Mutating a minibinder against an IS200/IS605 family transposase

The target was an IS200/IS605 family transposase from Bradymonadales, or possibly one domain of it.

Target sequence: MSYTRLRYHIVTATKYREPLLTPDVENVAYRVLRREAEALNAKISHIGGIEDHIHIIAAIPPTLAVSTFVGRVKTETTKALKRNFAHLDTFAWQAGFGAFTLNPNDMDGIIHYVLNQKNHHKKDDLWAPFERLG

Starting binder sequence: SLKELLEELLSLIEEAKKNLEKLKDKEFKKKIKKVLKKIAKEAEKADKETKAFLQLVIEIAPLILHFNPGKSYVSEFSKFVEQAKKKVSQ

Modelled complex:
């Protein structure tokens, strides 16, 4: 038996950055993402995003490749969105994703960034946080 | 070009990886921000798939600059930028 503490920051977008994750769509997507993670013996602790991308913080078991996890949650979420929203019959995620292993010392900052995605984007670009630093 | 801009970004991130204190320097962060804005602009000219992938790179950059994560996270971001450069260069 092995002890593992494998946490990842994962980022992915809708295909072509189409702004399809409106609030009602987002609600369904986030619930399905969490449910499918549990089915894979993984746990999504935090999700945030805007209409064209999401950030996930997840604990993934050592027996499951990160790419397999991301592919499975994307597939099941796509099925659910198409089932629940008539206008999403062509919904797709982009191929690919970013995934980063997380040091415990970085967790608070990254969690804050993930949960505050909508605030980070309110000022019409990603650079708003930089203005407070400079 | 996108390739040249990603090379410039990678050079700056590698510099930060060697000395994380640079991520606290206002002028150094301005250099990174300038390159990222140029990348965002040039990405608008790319095909839709490439543009969408480059957005993931751009989405992580504020985290690097705002939250000053540790060396391992910065190193992984460097590898992510390398992947973006490879995709653009195909």
């Amino acid at each position: 038996m092995s002890y593992t503490r494998l946490r990842y920051h994962i980022v992915t977008a809708t295909k072509y950055r189409e702004p399809l994750l409106t609030p009602d769509v987002e609600n369904v997507a986030y619930r399905v993402l969490r449910r499918e993670a549990e089915a894979l013996n993984a746990k999504i602790s935090h999700i945030g995003g805007i209409e064209d991308h999401i950030h996930i913080i997840a604990a993934i078991p050592p027996t499951l490749a990160v790419s397999t996890f991301v592919g499975r949650v994307k597939t099941e979420t796509t099925k659910a969105l198409k089932r629940n929203f008539a206008h999403l019959d062509t919904f797709a995620w982009q191929a690919g994703f970013g995934a980063f292993t997380l040091n415990p010392n970085d967790m608070d900052g990254i969690i804050h960034y993930v949960l505050n995605q909508k605030n980070h984007h309110k000022k019409d670009d990603l650079w708003a946080p930089f203005e407070r630093l400079g | 070009s996108l390739k040249e801009l990603l090379e410039e970004l990678l050079s700056l991130i590698e510099e930060a990886k060697k000395n994380l204190e640079k991520l606290k320097d206002k002028e150094f962060k301005k250099k990174i921000k300038k390159v990222l804005k140029k990348i965002a602009k040039e990405a608008e000219k790319a095909d839709k798939e490439t543009k969408a992938f480059l957005q993931l790179v751009i989405e992580i950059a504020p985290l690097i600059l705002h939250f000053n994560p540790g060396k391992s996270y910065v190193s992984e971001f460097s590898k992510f930028v390398e992947q973006a450069k490879k995709k653009v260069s195909q």

Every structure and binding change described here was computed by a predictive model, and none was measured.

Under H66S, the interface was predicted to become neither stronger nor weaker. The binder's H66, on helix 4, had only grazed the target's F130, while serine rested against the target's W127. Nearby, the binder's L36 moved from W127 to F130. These exchanges apparently evened out, and the starting design was kept.

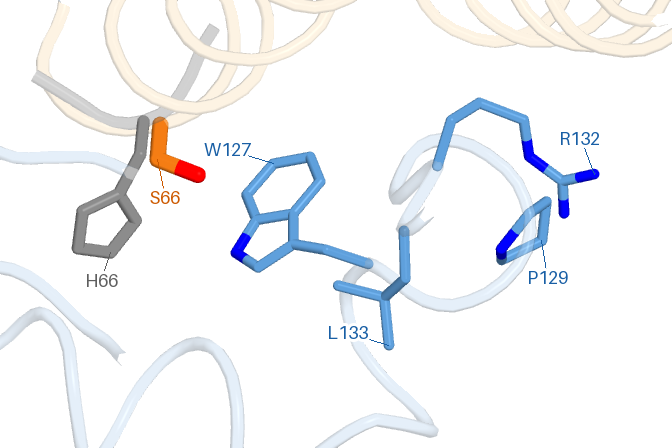
H66S near the target's W127 and P129, with the old side chain gray, the new one orange and target residues blue. The close-ups each come from a single predicted structure, whose polar contacts are dashed; only those that persist from model to model count as bonds in the text.

After E59Q and P62M together, both on helix 4, the binder was expected to bind as before. Its E59 had hydrogen-bonded to the target's H53, H55, Y113 and H121, whereas glutamine bonded to R17 and H53. Its P62 had nestled against the target's Y113, L126, W127 and F130, whereas methionine found no lasting partner. The contacts did not explain why these losses cost so little, and neither mutation was kept.

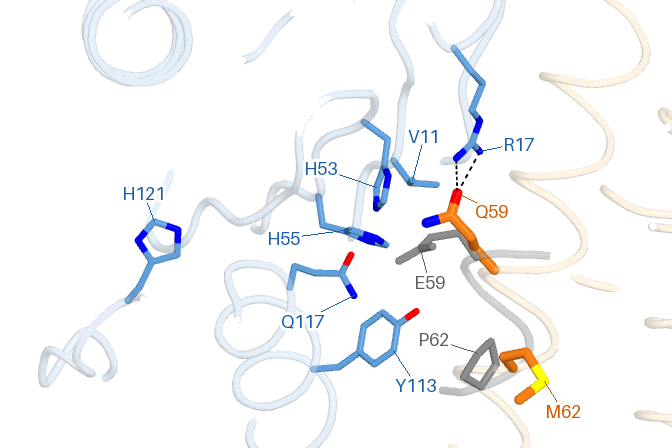
E59Q and P62M, with target residues including R17, H53, H55 and Y113.

With E59P, predicted binding went down, and the model could not place the binder reliably. Proline cannot make glutamate's side-chain hydrogen bonds to the target's histidines, and it tends to bend a helix. Either could have contributed.

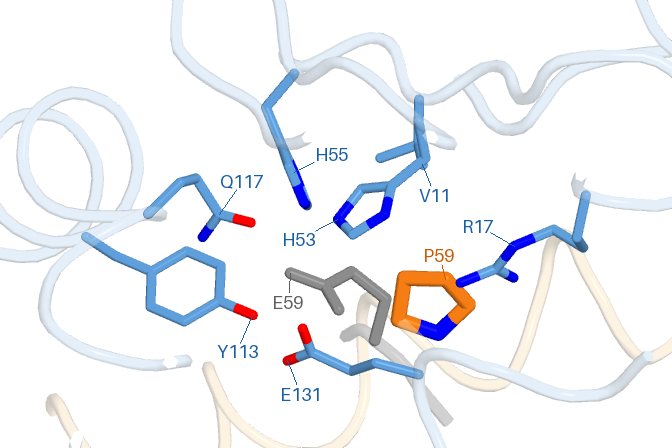
E59P with the target's R17, H53, H55 and Y113.

The E59H variant's computed affinity sank below that of the best design so far, again with no dependable pose. Histidine can form hydrogen bonds, but its bulky ring lacks a negative charge and may have fitted poorly among the target's own histidines.

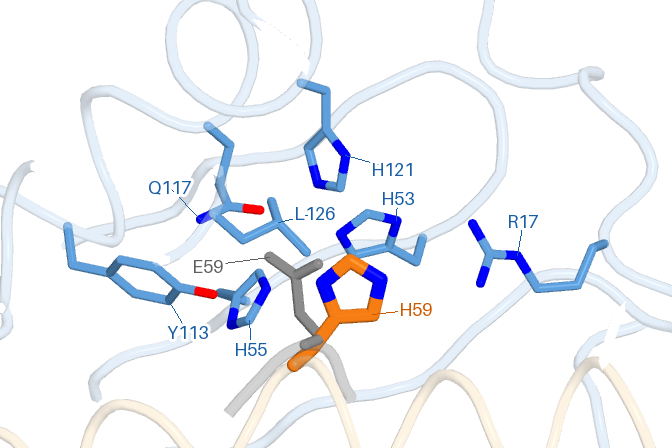
E59H with the target's H53, H55, Y113 and H121.

The model suggested that K48N did not affect recognition of the target. At this helix 4 position, both lysine and asparagine lay against Y16 in a target loop, so the contact seemed to need neither length nor charge. Lysine stayed.

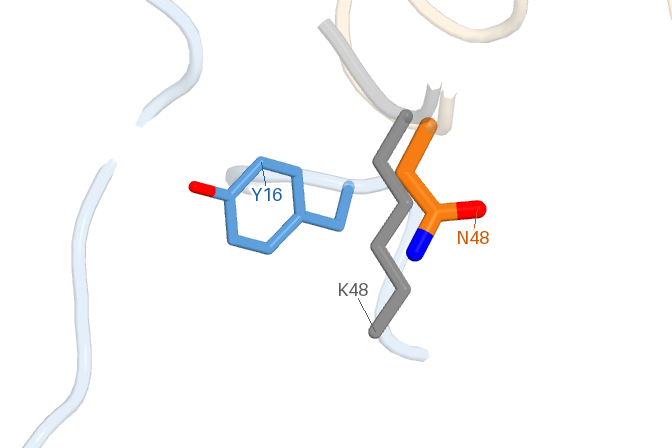
K48N beside the target's Y16.

As modelled, I58W and S72K together left the binder holding the target far more tightly. On helix 4, I58 had brushed the target's L126 and W127, and tryptophan made no consistent contact. On helix 5, S72 had scarcely reached the target's N103, but the longer lysine packed against T101. The binder's E76 also gained hydrogen bonds to the backbone and side chain of T101. Better anchoring on that target strand was a plausible cause, though neither mutation was tested alone. Both were carried forward in the new best design so far.

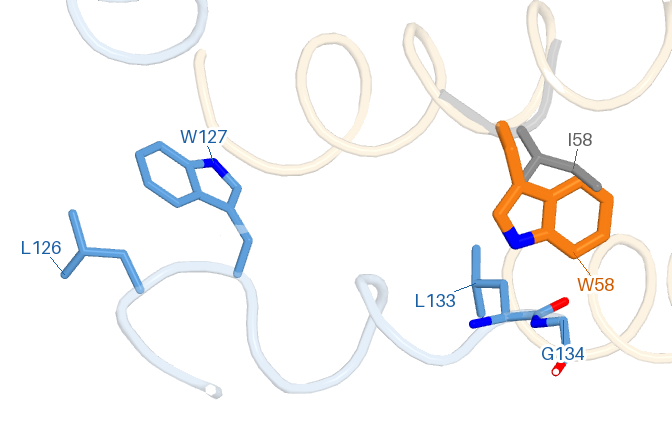
I58W near the target's L126, W127 and L133.

Under E49F, the predicted interface became weaker. The binder's E49, on helix 4, had only skimmed the target's Y16, and phenylalanine found no regular partner. The binder's F80 also lost contact with the target's F97. The new ring apparently added greasy surface with no target surface to cover it.

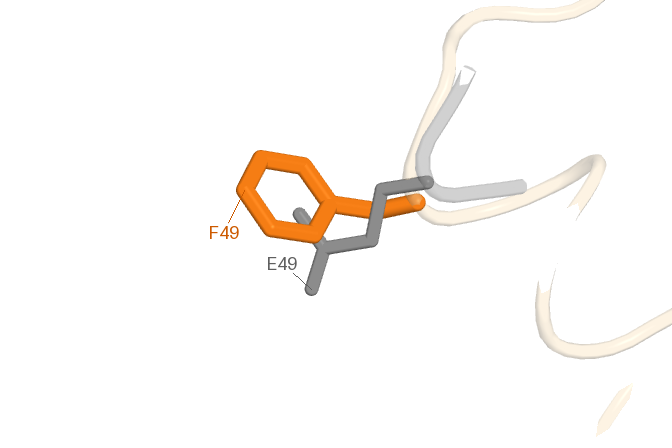
E49F, with the old binder laid onto the new pose and no target residue close enough to draw.

After K37P and E49R, the binder was predicted to bind more loosely. Position 37, on helix 3, had no stable target contact before or after, and R49 merely grazed the target's Y16, as glutamate had. The contacts left the loss unexplained, although a proline within a helix and a reversed charge were both possible causes.

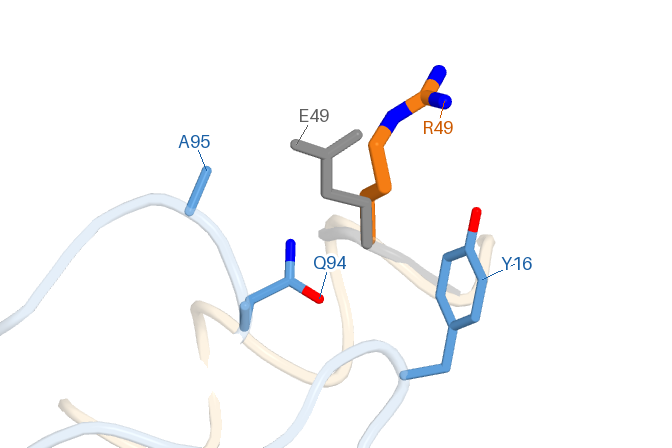
E49R near the target's Y16, Q94 and A95.

With A40V and K72L, predicted binding fell sharply, and no reliable pose emerged. A40, on helix 3, had made no sustained contact, while K72 had lain against the target's T101. Leucine may have suited that polar neighbor poorly, or the branched valine may have disturbed the binder's own packing. The two effects could not be separated.

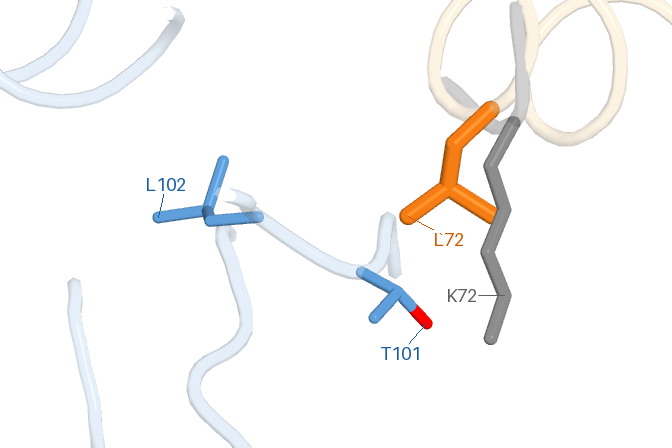
K72L by the target's T101 and L102, with the variant laid onto the earlier design's pose.

The computed affinity of the variant with K33N and L65F dropped below that of the best design so far. Position 33, on helix 3, and position 65, on helix 4, both touched the target's F130 before and after, and the binder's K29 even gained a contact with the target's L133. These contacts gave no clear reason for the decline.

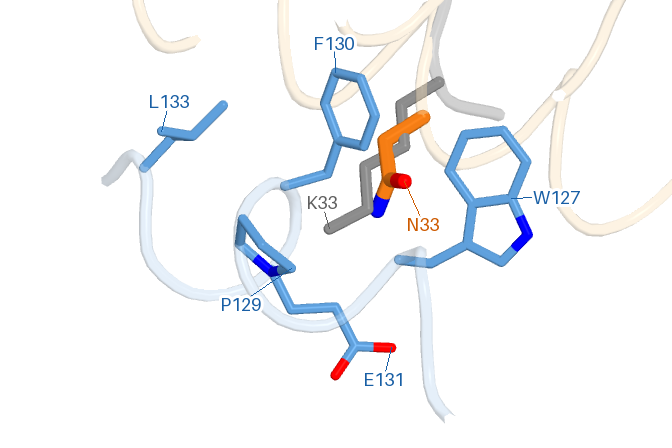
K33N near the target's W127, F130 and L133.

The model suggested that K29L and L63E together greatly hindered recognition, and it found no convincing pose. K29, on helix 3, had had no steady partner, but L63, on helix 4, had packed against I110 and Y113 on a target helix. Burying a charge against those nonpolar surfaces would be costly, which made L63E the likelier cause, though it was not isolated.

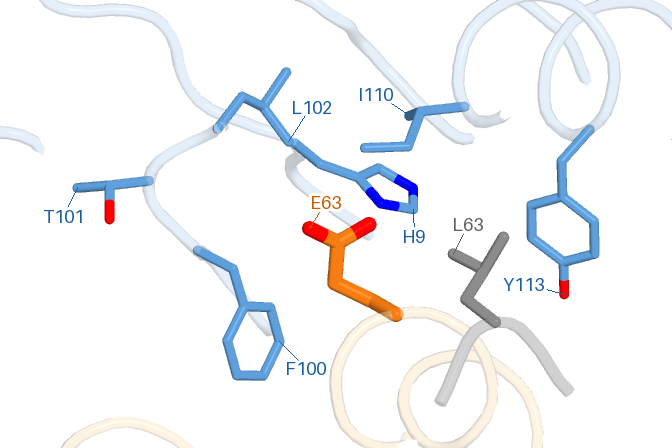
L63E among the target's F100, L102, I110 and Y113.

In the prediction, E76Q left the binder gripping the target more tightly. Like glutamate, this helix 5 glutamine packed against the target's F100 and T101 and hydrogen-bonded to the backbone and side chain of T101. The binder's F67 gained contacts with the target's H112 and Y113, while its E59 lost a hydrogen bond to Y113 and its K72 slipped off T101. A neutral amide can both donate and accept hydrogen bonds and is easier to bury than a charge, which may have suited this strand. E76Q joined the best design so far.

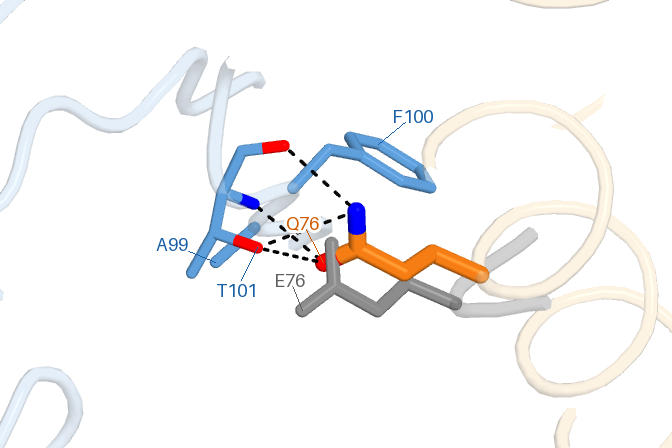
E76Q against the target's A99, F100 and T101.

Under K37R and F80I, the predicted interface became much weaker. Position 37 still had no lasting partner. F80, on helix 5, had covered the target's F97, G98 and F100, whereas isoleucine reached only F100. The binder's L56 and I60 also lost the target's T12 and V11 respectively, although L36 and L56 picked up other contacts. Glycine leaves room for a flat ring to lie close to a strand, so losing that ring was a plausible, unisolated cause.

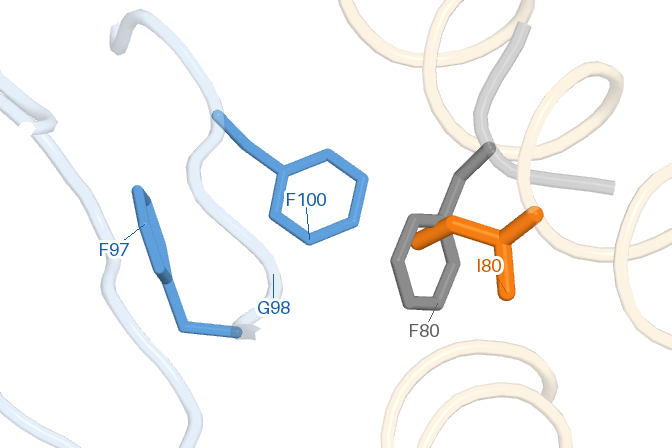
F80I over the target's F97, G98 and F100.

After F53W and A61T, both on helix 4, the binder was predicted to bind less tightly. F53 had hardly touched the target's Q94, and tryptophan settled against G96, while position 61 had no steady contact either way. The binder's P69 and K72 gained contacts, but its A52 left the target's Y16 and its G70 lost a backbone hydrogen bond to the target's D106. The larger side chains may have shifted the binder's seating.

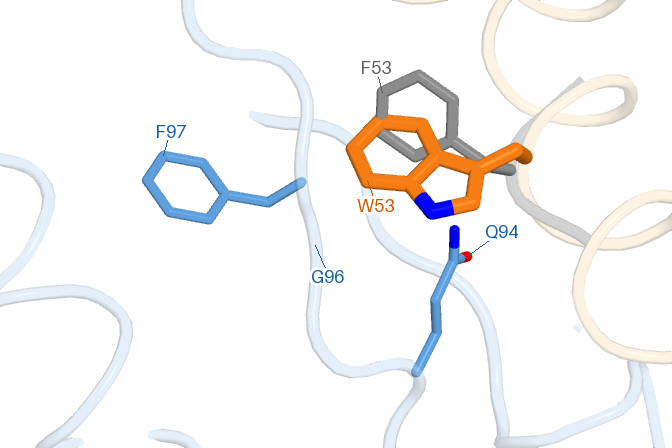
F53W near the target's Q94, G96 and F97.

With E59Q, now alone, predicted binding went down. Glutamine kept the hydrogen bonds to the target's H53 and H121 and the backbone bond to Y113, and it touched V11, but it lost H55 and W127. The binder's A52 also moved from the target's Y16 to Q94. Because glutamine nearly matches glutamate in shape, the missing charge probably mattered. The earlier level result had included P62M and lacked the mutations adopted since.

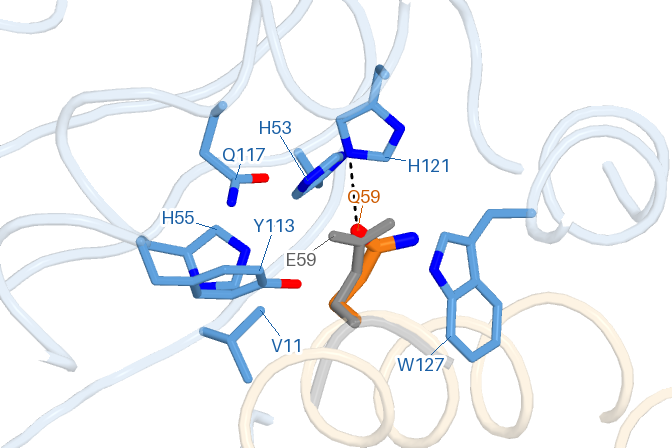
E59Q with the target's V11, H53, H55 and H121.

The expected affinity of the variant with G70L and F77Y fell far below that of the best design so far, and its pose was uncertain. G70, in the loop before helix 5, had made a backbone hydrogen bond to the target's D106, while F77, on that helix, had just brushed the target's F100. Glycine permits turns that leucine resists, so the loop may have been distorted, but the added hydroxyl at 77 could also have contributed.

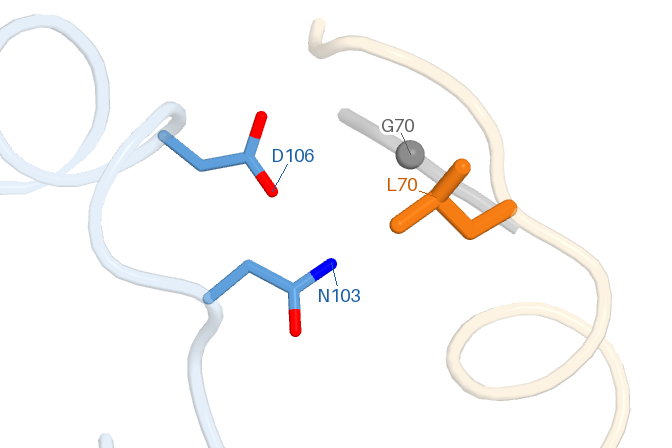
G70L beside the target's N103 and D106.

The model suggested that E49I strongly hindered recognition. Isoleucine did not retain glutamate's faint touch on the target's Y16, and the binder's A52 lost Y16 too. So little contact could hardly explain so large a drop. Every replacement at 49 had appeared in a poorer variant, suggesting an indirect role for glutamate, perhaps through its charge or by steadying helix 4.

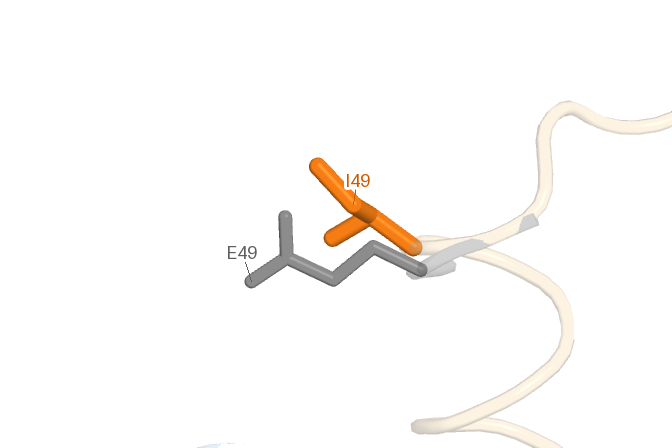
E49I, with no target residue near enough to be drawn.

E59D was predicted to leave the binder holding the target more tightly. The shorter aspartate gave up glutamate's hydrogen bonds to the target's H53, H55 and H121, along with its contact with W127. It kept the backbone bond to Y113, packed against V11 and H53, and formed a salt bridge with the target's R17. A negative charge placed to pair with that arginine apparently outweighed the histidine bonds. E59D was carried into the best design so far.

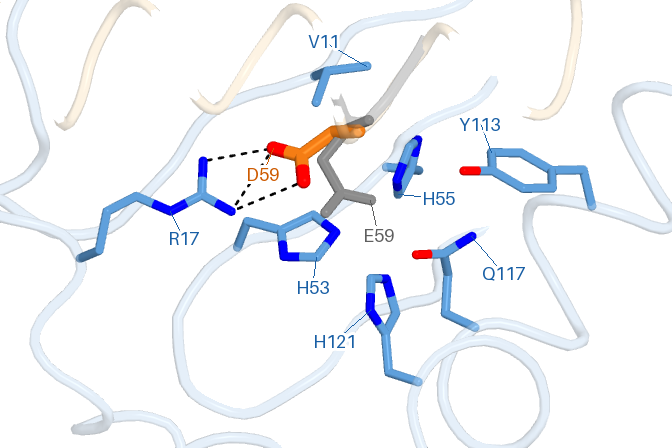
E59D with the target's V11, R17, H53 and Y113.

Under A52H, the interface was predicted to weaken. The binder's A52, on helix 4, had tucked against the target's Y16 and R17. Histidine still touched Y16, hydrogen-bonded to its backbone and added a backbone bond to the target's Q94, but it no longer packed against R17. The ring may have been too large for this close approach, and the new bonds did not compensate.

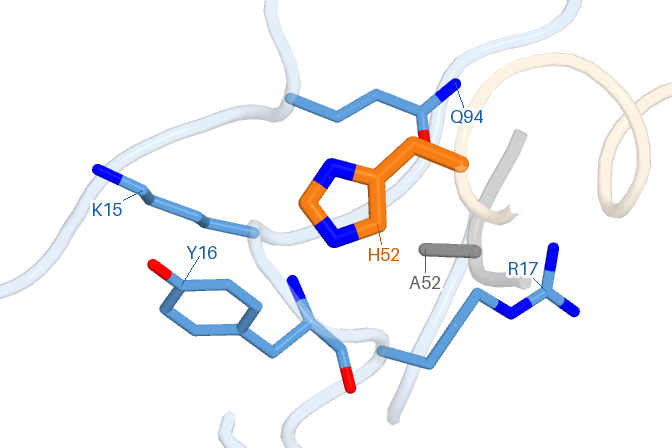
A52H among the target's Y16, R17 and Q94.

The best design overall carried I58W, E59D, S72K and E76Q. It was predicted to bind far better than the starting design, with a confidently modelled interface.

Final binder sequence: SLKELLEELLSLIEEAKKNLEKLKDKEFKKKIKKVLKKIAKEAEKADKETKAFLQLVWDIAPLILHFNPGKKYVSQFSKFVEQAKKKVSQ

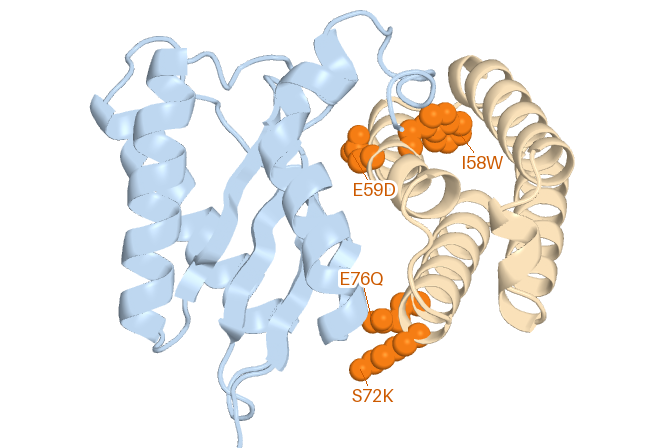
The whole final complex, with the target pale blue, the binder pale orange and the side chains that differ from the start as orange spheres.

The predictions favored a nonpolar core formed by binder helices 4 and 5. L56 and I60 covered the target's V11, L63 met its I110 and Y113, and the rings of Y73 and F80 lay on its F100, with Y73 also hydrogen-bonding to the target's H9. In the final model, the binder's W58, P62 and L65 rested against the target's F130, and its F67 lay along the target's G109, H112 and Y113. Several of these positions were never varied, so their roles were inferred from contacts alone.

Around that core, the predictions favored a short acidic side chain at binder position 59 and a small one at 52, both facing the target's R17. They also favored a neutral amide at 76 and, less certainly, lysine at 72, both hydrogen-bonding to the target's T101. Binder positions 48 and 66 tolerated the small polar replacements tried.

The predictions argued against removing the negative charge at 59, putting a bulky residue at 52 or replacing glutamate at 49 with a hydrophobic residue. On the weaker evidence of paired mutations, they also argued against a charge at 63, loss of the aromatic ring at 80 and replacement of the loop glycine at 70.